The target is a bacterial non-canonical purine NTP pyrophosphatase, an enzyme that hydrolyzes aberrant purine nucleotides. The site is a mostly helical surface mixing aromatic, aliphatic and polar side chains.

Target sequence: MKITYVTGNKFKVYTAEKYLNPLGFTIDSIKLDIPEIQADSIEDISVYSANIASKELNKAVLVNDSGLIIPALGDFPGPYSKYVEKTIKEDGILQLMQNQKNRDAYFLEVLVYKELDKEPKVFKSLTKGSISKNKKGTDGWSYDFIFIPEGSDKTLAEYTEDERYKFFDDEAYIKLADYIKKNQ

Starting minibinder, 66 residues: MEEEQNKKLKKIIDQAMRDFFKEHGKGRTLEELKKEPEYQFLMDLYKMFGLKVTDEEIEQLFEEVQ

The predicted pose of the binder on its target:
């Protein structure tokens, strides 16, 4: 079965393939210039993108947004995660965290599958971890250099792509696969 | 201590603003750039973390990359 994945991010494609290929799917990635929006939640951002992409391509699409949630910063960056990535980056997050004792953090992954004549389907997973004291690692992007997943003493970027995907909750991908198979 | 942290954070946001103006500012006025979502987000960052920035400082950051 084929999934059209609207993203220009090769790390997102690699991750989706790792979870979905074993479940019987192939990923056909397409990059679209979708207007970036700011919304109250990562889910709202993803739903907006999915609706636009499905309409533009005239078919079912998968989109993904993720965000870093830091309780000590009032859940910032949260839905601002993409803007922070573009502006102050992980260095800015580390500066904000400089004197924070509570370094708990979460990666929220949101998958939205949008079919032309159906309401978008939203699948979420939450990966617990913490913010490192310093940037570490050489393989990754953005927050990978400062996020230490629960059960590890290393940042995601201190692992290779082939190693790090295992720290993420695969429940959203499993539910997506089940949904598509049931509605075939 | 807090003042030193704020000073470092302001420098980071100021640099992000320069980078935004440099990347998006060719052939555009400051007034046009102020309409961009990224500009508004950077202004929100100053406010969110209690950092003061003046109109004159923003104008200087814009002029520095022209």

All structures and binding outcomes here come from computation, and none has been measured. The binder presents helices 1 and 3 to target residues between F76 and N99. Each design makes one or more swaps in the reference, the best binder so far. Swapped residues always belong to the binder.

## Design 1: L9F/F41H

L9 in helix 1 rests on target Q95 and L96, and F41 in helix 3 on target Y80, Y83, V84 and T87. The prediction for L9F/F41H is that binding goes down. No reliable bound structure emerges. Phenylalanine may crowd position 9, or histidine may be too polar for 41. The start remains the reference.

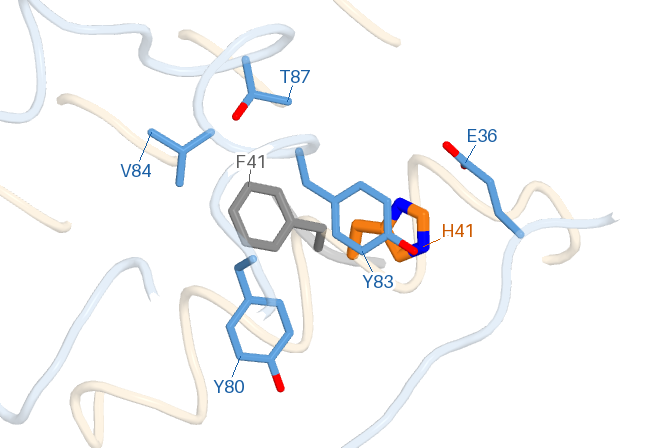
F41H near target Y80, Y83, V84 and T87, with the old side chain gray, the new one orange and target residues blue. Only one of the repeated predictions is pictured each time, with dashes for its possible hydrogen bonds; the description keeps to bonds found in a majority of the models.

## Design 2: K8N/M48R

K8 touches target Q95, and M48 touches target F76. K8N/M48R is predicted to make a tighter binder, and it becomes the reference. Both new residues keep the same partners. Arginine's flat, charged end may suit the aromatic ring, and asparagine the polar glutamine, but neither swap is tested alone.

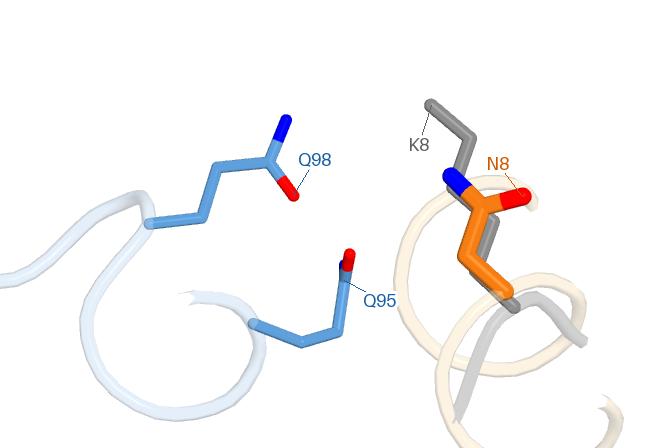
K8N near target Q95 and Q98.

## Design 3: R48W

R48 lies against target F76. With R48W, the binder is expected to grip more loosely than the reference. Tryptophan still touches F76, which suggests that arginine's charge or flexibility offers something a large ring does not.

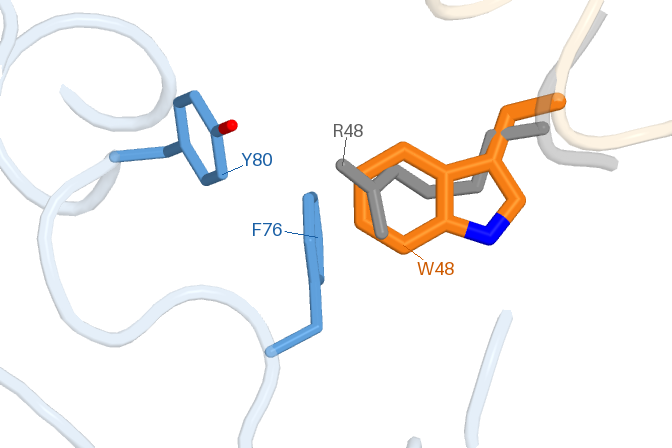
R48W near target F76 and Y80.

## Design 4: A16V/F49W

A16 meets target T87, while F49 contacts target F76 and L96. For A16V/F49W, predicted binding falls sharply, with no dependable placement on the target. Both swaps add bulk, so either may overfill a close fit.

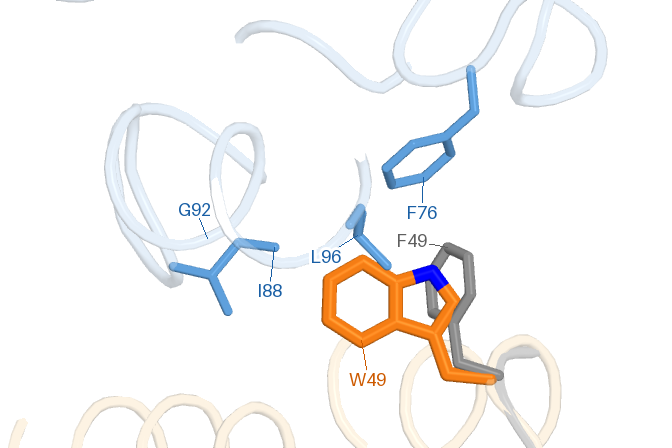
F49W, overlaid on the reference pose, near target F76, I88, G92 and L96.

## Design 5: L9S/F41W

L9 contacts target Q95 and L96, and F41 covers target Y80, Y83, V84 and T87. L9S/F41W gives a far looser binder in the model, and its position is uncertain. Serine probably gives up nonpolar contact, while tryptophan may not fit where phenylalanine does.

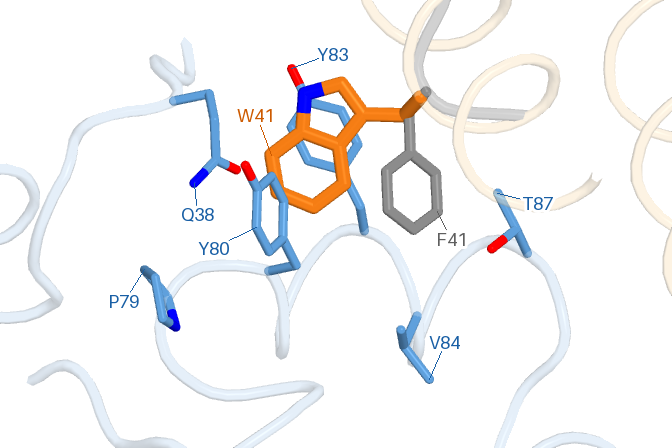
F41W, overlaid on the reference pose, near target Y80, Y83, V84 and T87.

## Design 6: K10Q/E63K

Neither K10 in helix 1 nor E63 in helix 4 steadily touches the target. After K10Q/E63K, the expected grip is about the same, so the reference stays. The new residues also lack steady contacts, which may explain why their charges matter little.

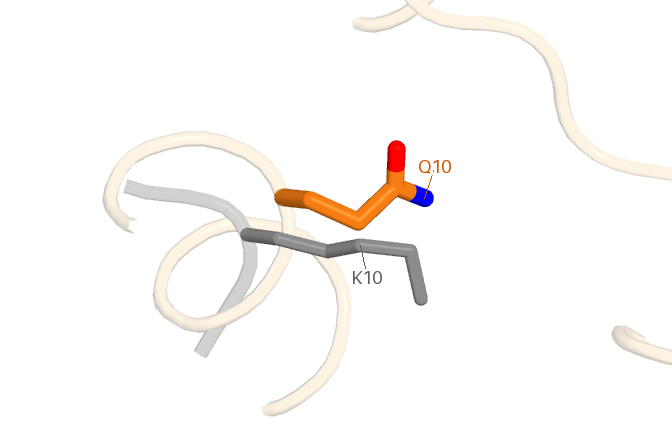
K10Q, with no target residue close enough to draw.

## Design 7: R48Y

R48 sits against target F76 in the reference. Computed binding for R48Y is down. Tyrosine leaves F76 and only grazes target L73. Elsewhere, binder Q5 loses its hydrogen bond to target N99, which binder M1 now touches. Both rings tried here fare worse, again suggesting a preference for arginine's charge or flexibility.

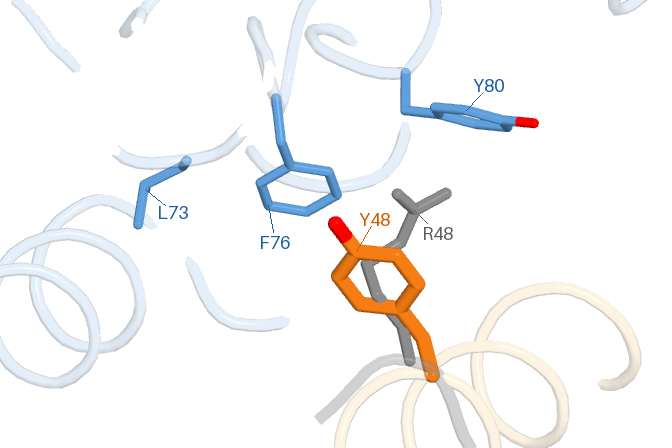
R48Y near target L73, F76 and Y80.

## Design 8: E2P/L42I

E2, in the N-terminal loop, brushes target N99, and L42 in helix 3 contacts target T87. E2P/L42I is predicted to bind more tightly and becomes the reference. The new residues keep those contacts, while binder L45 loses target I88, so contacts do not explain the gain. Proline may help start helix 1, or isoleucine may fit better.

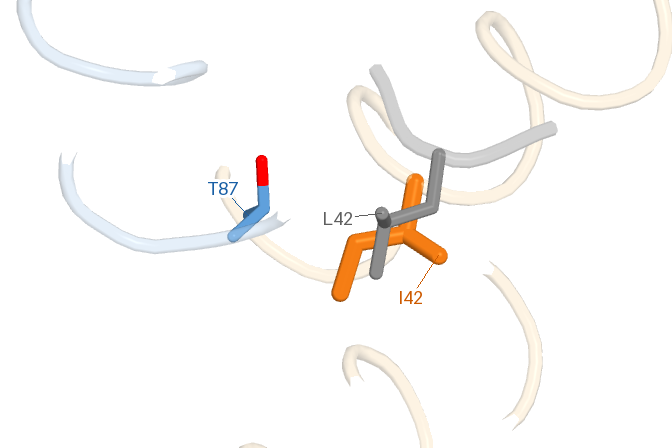
L42I beside target T87.

## Design 9: L9N/F41T

L9 lies on target Q95 and L96, and F41 among target Y80, Y83, V84 and T87. With L9N/F41T, the modelled grip is far weaker, and no convincing complex forms. Both replacements are more polar and probably give up much of the hydrophobic contact.

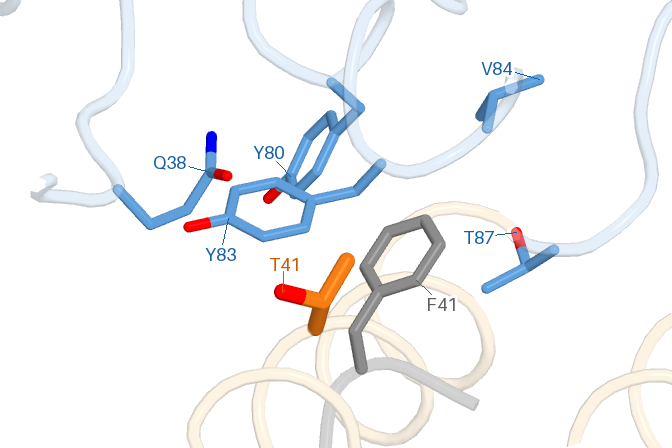
F41T near target Y80, Y83, V84 and T87.

## Design 10: E38L/Y39F

In helix 3, E38 touches target T87, while Y39 has no steady target partner. Predicted binding for E38L/Y39F drops steeply, leaving no trustworthy structure to inspect. Each swap removes a polar group, and losing the tyrosine hydroxyl could affect the binder's own fold.

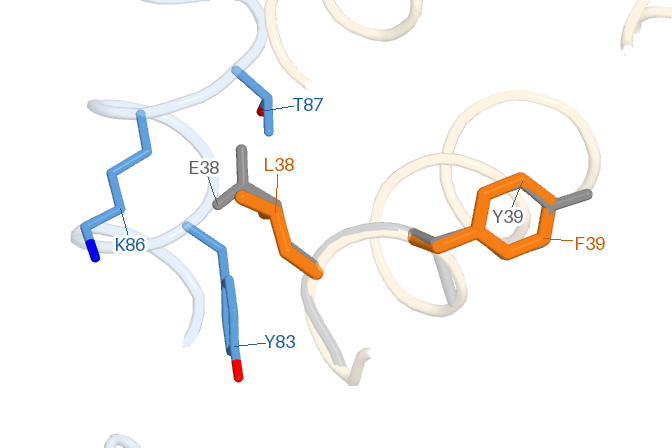
E38L/Y39F, overlaid on the reference pose, near target Y83, K86 and T87.

## Design 11: I12E/R48A

I12 in helix 1 nestles against target I88, G92 and Q95, and R48 meets target F76. I12E/R48A is computed to bind far more loosely, with no reliable placement. Glutamate may bury a charge against a largely nonpolar patch, and alanine probably cannot reach F76.

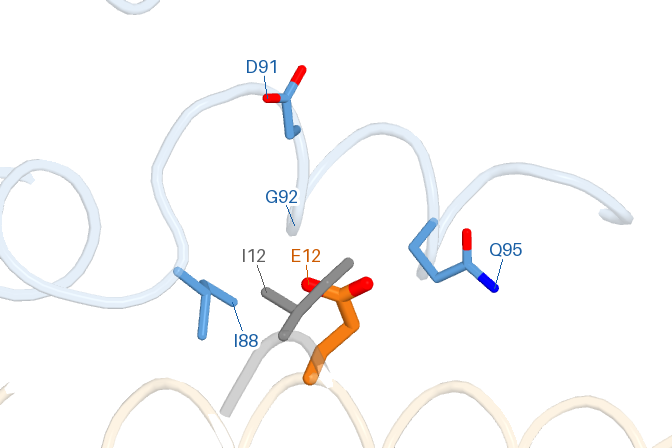
I12E near target I88, D91, G92 and Q95.

## Design 12: F41W/F49I

F41 contacts target Y80, Y83, V84 and T87, while F49 bridges target F76 and L96. Once F41W/F49I is made, the expected grip is much looser and the bound arrangement unclear. Both designs containing F41W fare badly, hinting at a size limit, though each carries a second swap.

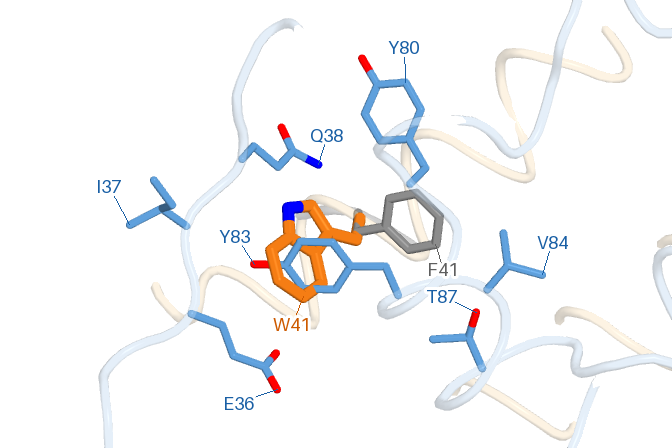
F41W, overlaid on the reference pose, near target Y80, Y83, V84 and T87.

## Design 13: K26E

K26 occupies a binder loop without steady target contact. For K26E, predicted binding is flat, and the swap is not kept. Glutamate finds no partner on the target either, although binder L45 regains target I88. Charge here seems to matter little.

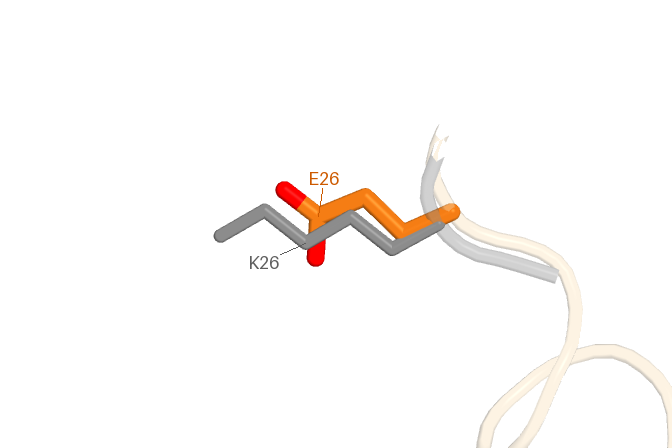
K26E, with no target residue close enough to draw.

## Design 14: N6A

N6 sits in helix 1 and makes no lasting contact with the target. N6A is predicted to make a far tighter binder, and it becomes the reference. Alanine has no steady contact either. Binder L45 regains target I88, but that also happens in design 13 without benefit. Alanine favors helices more than asparagine does, so it may stabilize the segment carrying binder Q5, L9 and I12.

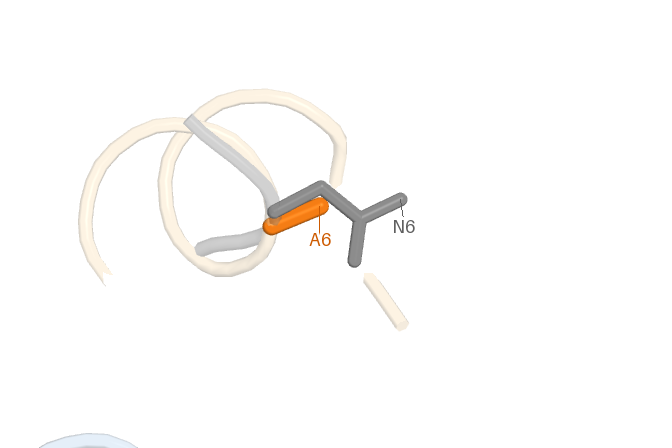
N6A, with no target residue close enough to draw.

## Design 15: E38M

E38 rests on target T87. With E38M, the binder is expected to hold about as tightly as the reference, which stays. Methionine reaches target Y83, K86 and T87, while binder L45 loses target I88. The wider contact brings no evident net gain.

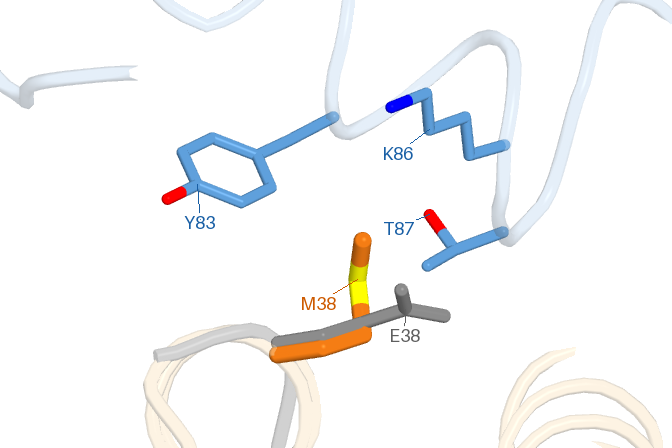
E38M near target Y83, K86 and T87.

## Design 16: P37E/E38L

P37 in helix 3 skims target Y83, and E38 contacts target T87. Computed binding for P37E/E38L is about level, so neither swap is kept. Binder E37 hydrogen-bonds to Y83 but approaches the negative target E36, and these effects may cancel. Binder L38 touches target K86 and T87. Its tolerance here points toward Y39F as the problem in design 10, although the backgrounds differ.

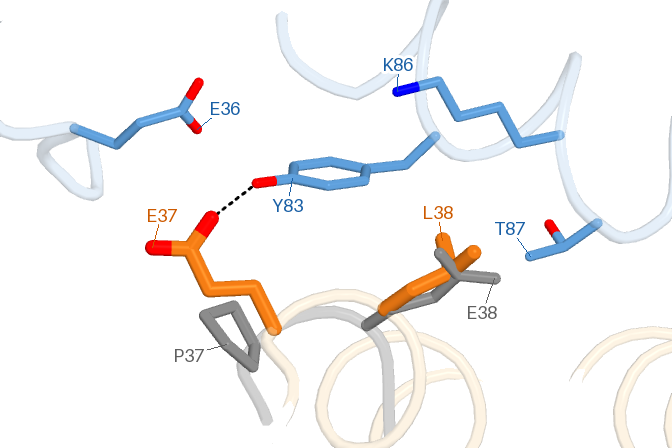
P37E/E38L near target E36, Y83, K86 and T87.

## Design 17: I42T/R48I

I42 contacts target T87, and R48 contacts target F76. I42T/R48I is predicted to make a much looser binder, with no dependable bound structure. Threonine offers less nonpolar surface at 42, and isoleucine lacks arginine's reach and charge at 48. Either could account for the loss.

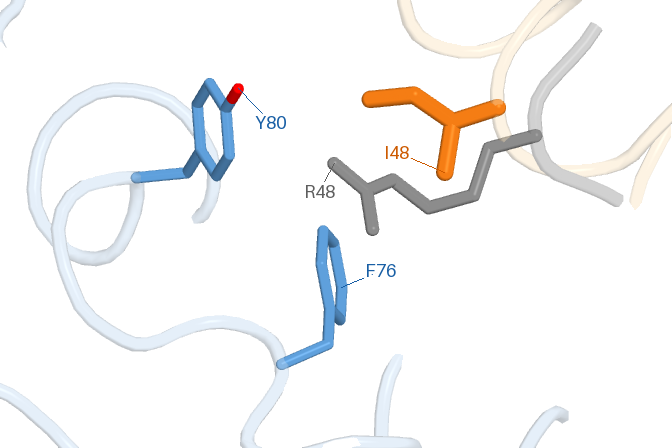
R48I near target F76 and Y80.

## What the target wants

The best binder is design 14, which carries E2P/N6A/K8N/L42I/M48R. It is predicted to bind far better than the start, through a confidently modelled interface.

Final sequence: MPEEQAKNLKKIIDQAMRDFFKEHGKGRTLEELKKEPEYQFIMDLYKRFGLKVTDEEIEQLFEEVQ

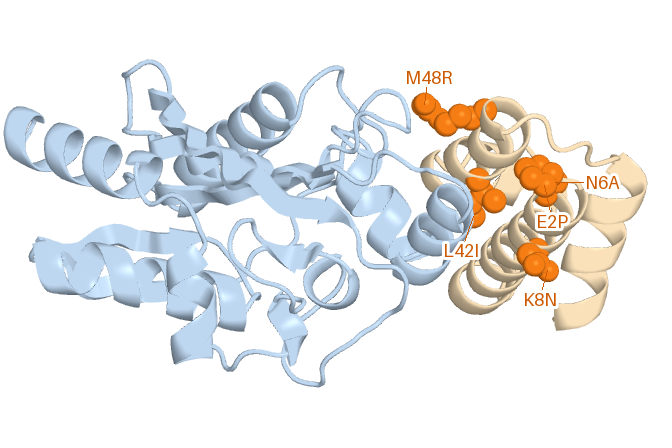
The final complex, with the target pale blue, the binder pale orange and side chains that differ from the start as orange spheres.

The predictions favor a closely fitted hydrophobic face on two helices. On binder helix 1, that means aliphatic L9 against target Q95 and L96, I12 against target I88, G92 and Q95, and small A16 against target T87. On helix 3, it means phenylalanine at 41 for target Y80, Y83, V84 and T87, isoleucine at 42 for T87, and L45 and F49 around target F76. Most of this evidence comes from paired swaps, and L45 is never varied.

Polar residues complete the favored face. Binder Q5 hydrogen-bonds to target N99 and the backbone of target Q95 and L96, while binder N8 touches Q95. At 48, arginine suits target F76 better than tryptophan or tyrosine does. Outside the contacts, the predictions strongly favor alanine over asparagine at 6, and they are indifferent to the charge changes tried at 10, 26 and 63.

They also favor avoiding polar or charged residues at 9, 12, 41 and 42, extra bulk at 9, 16, 41 and 49, and shorter side chains at 48 and 49.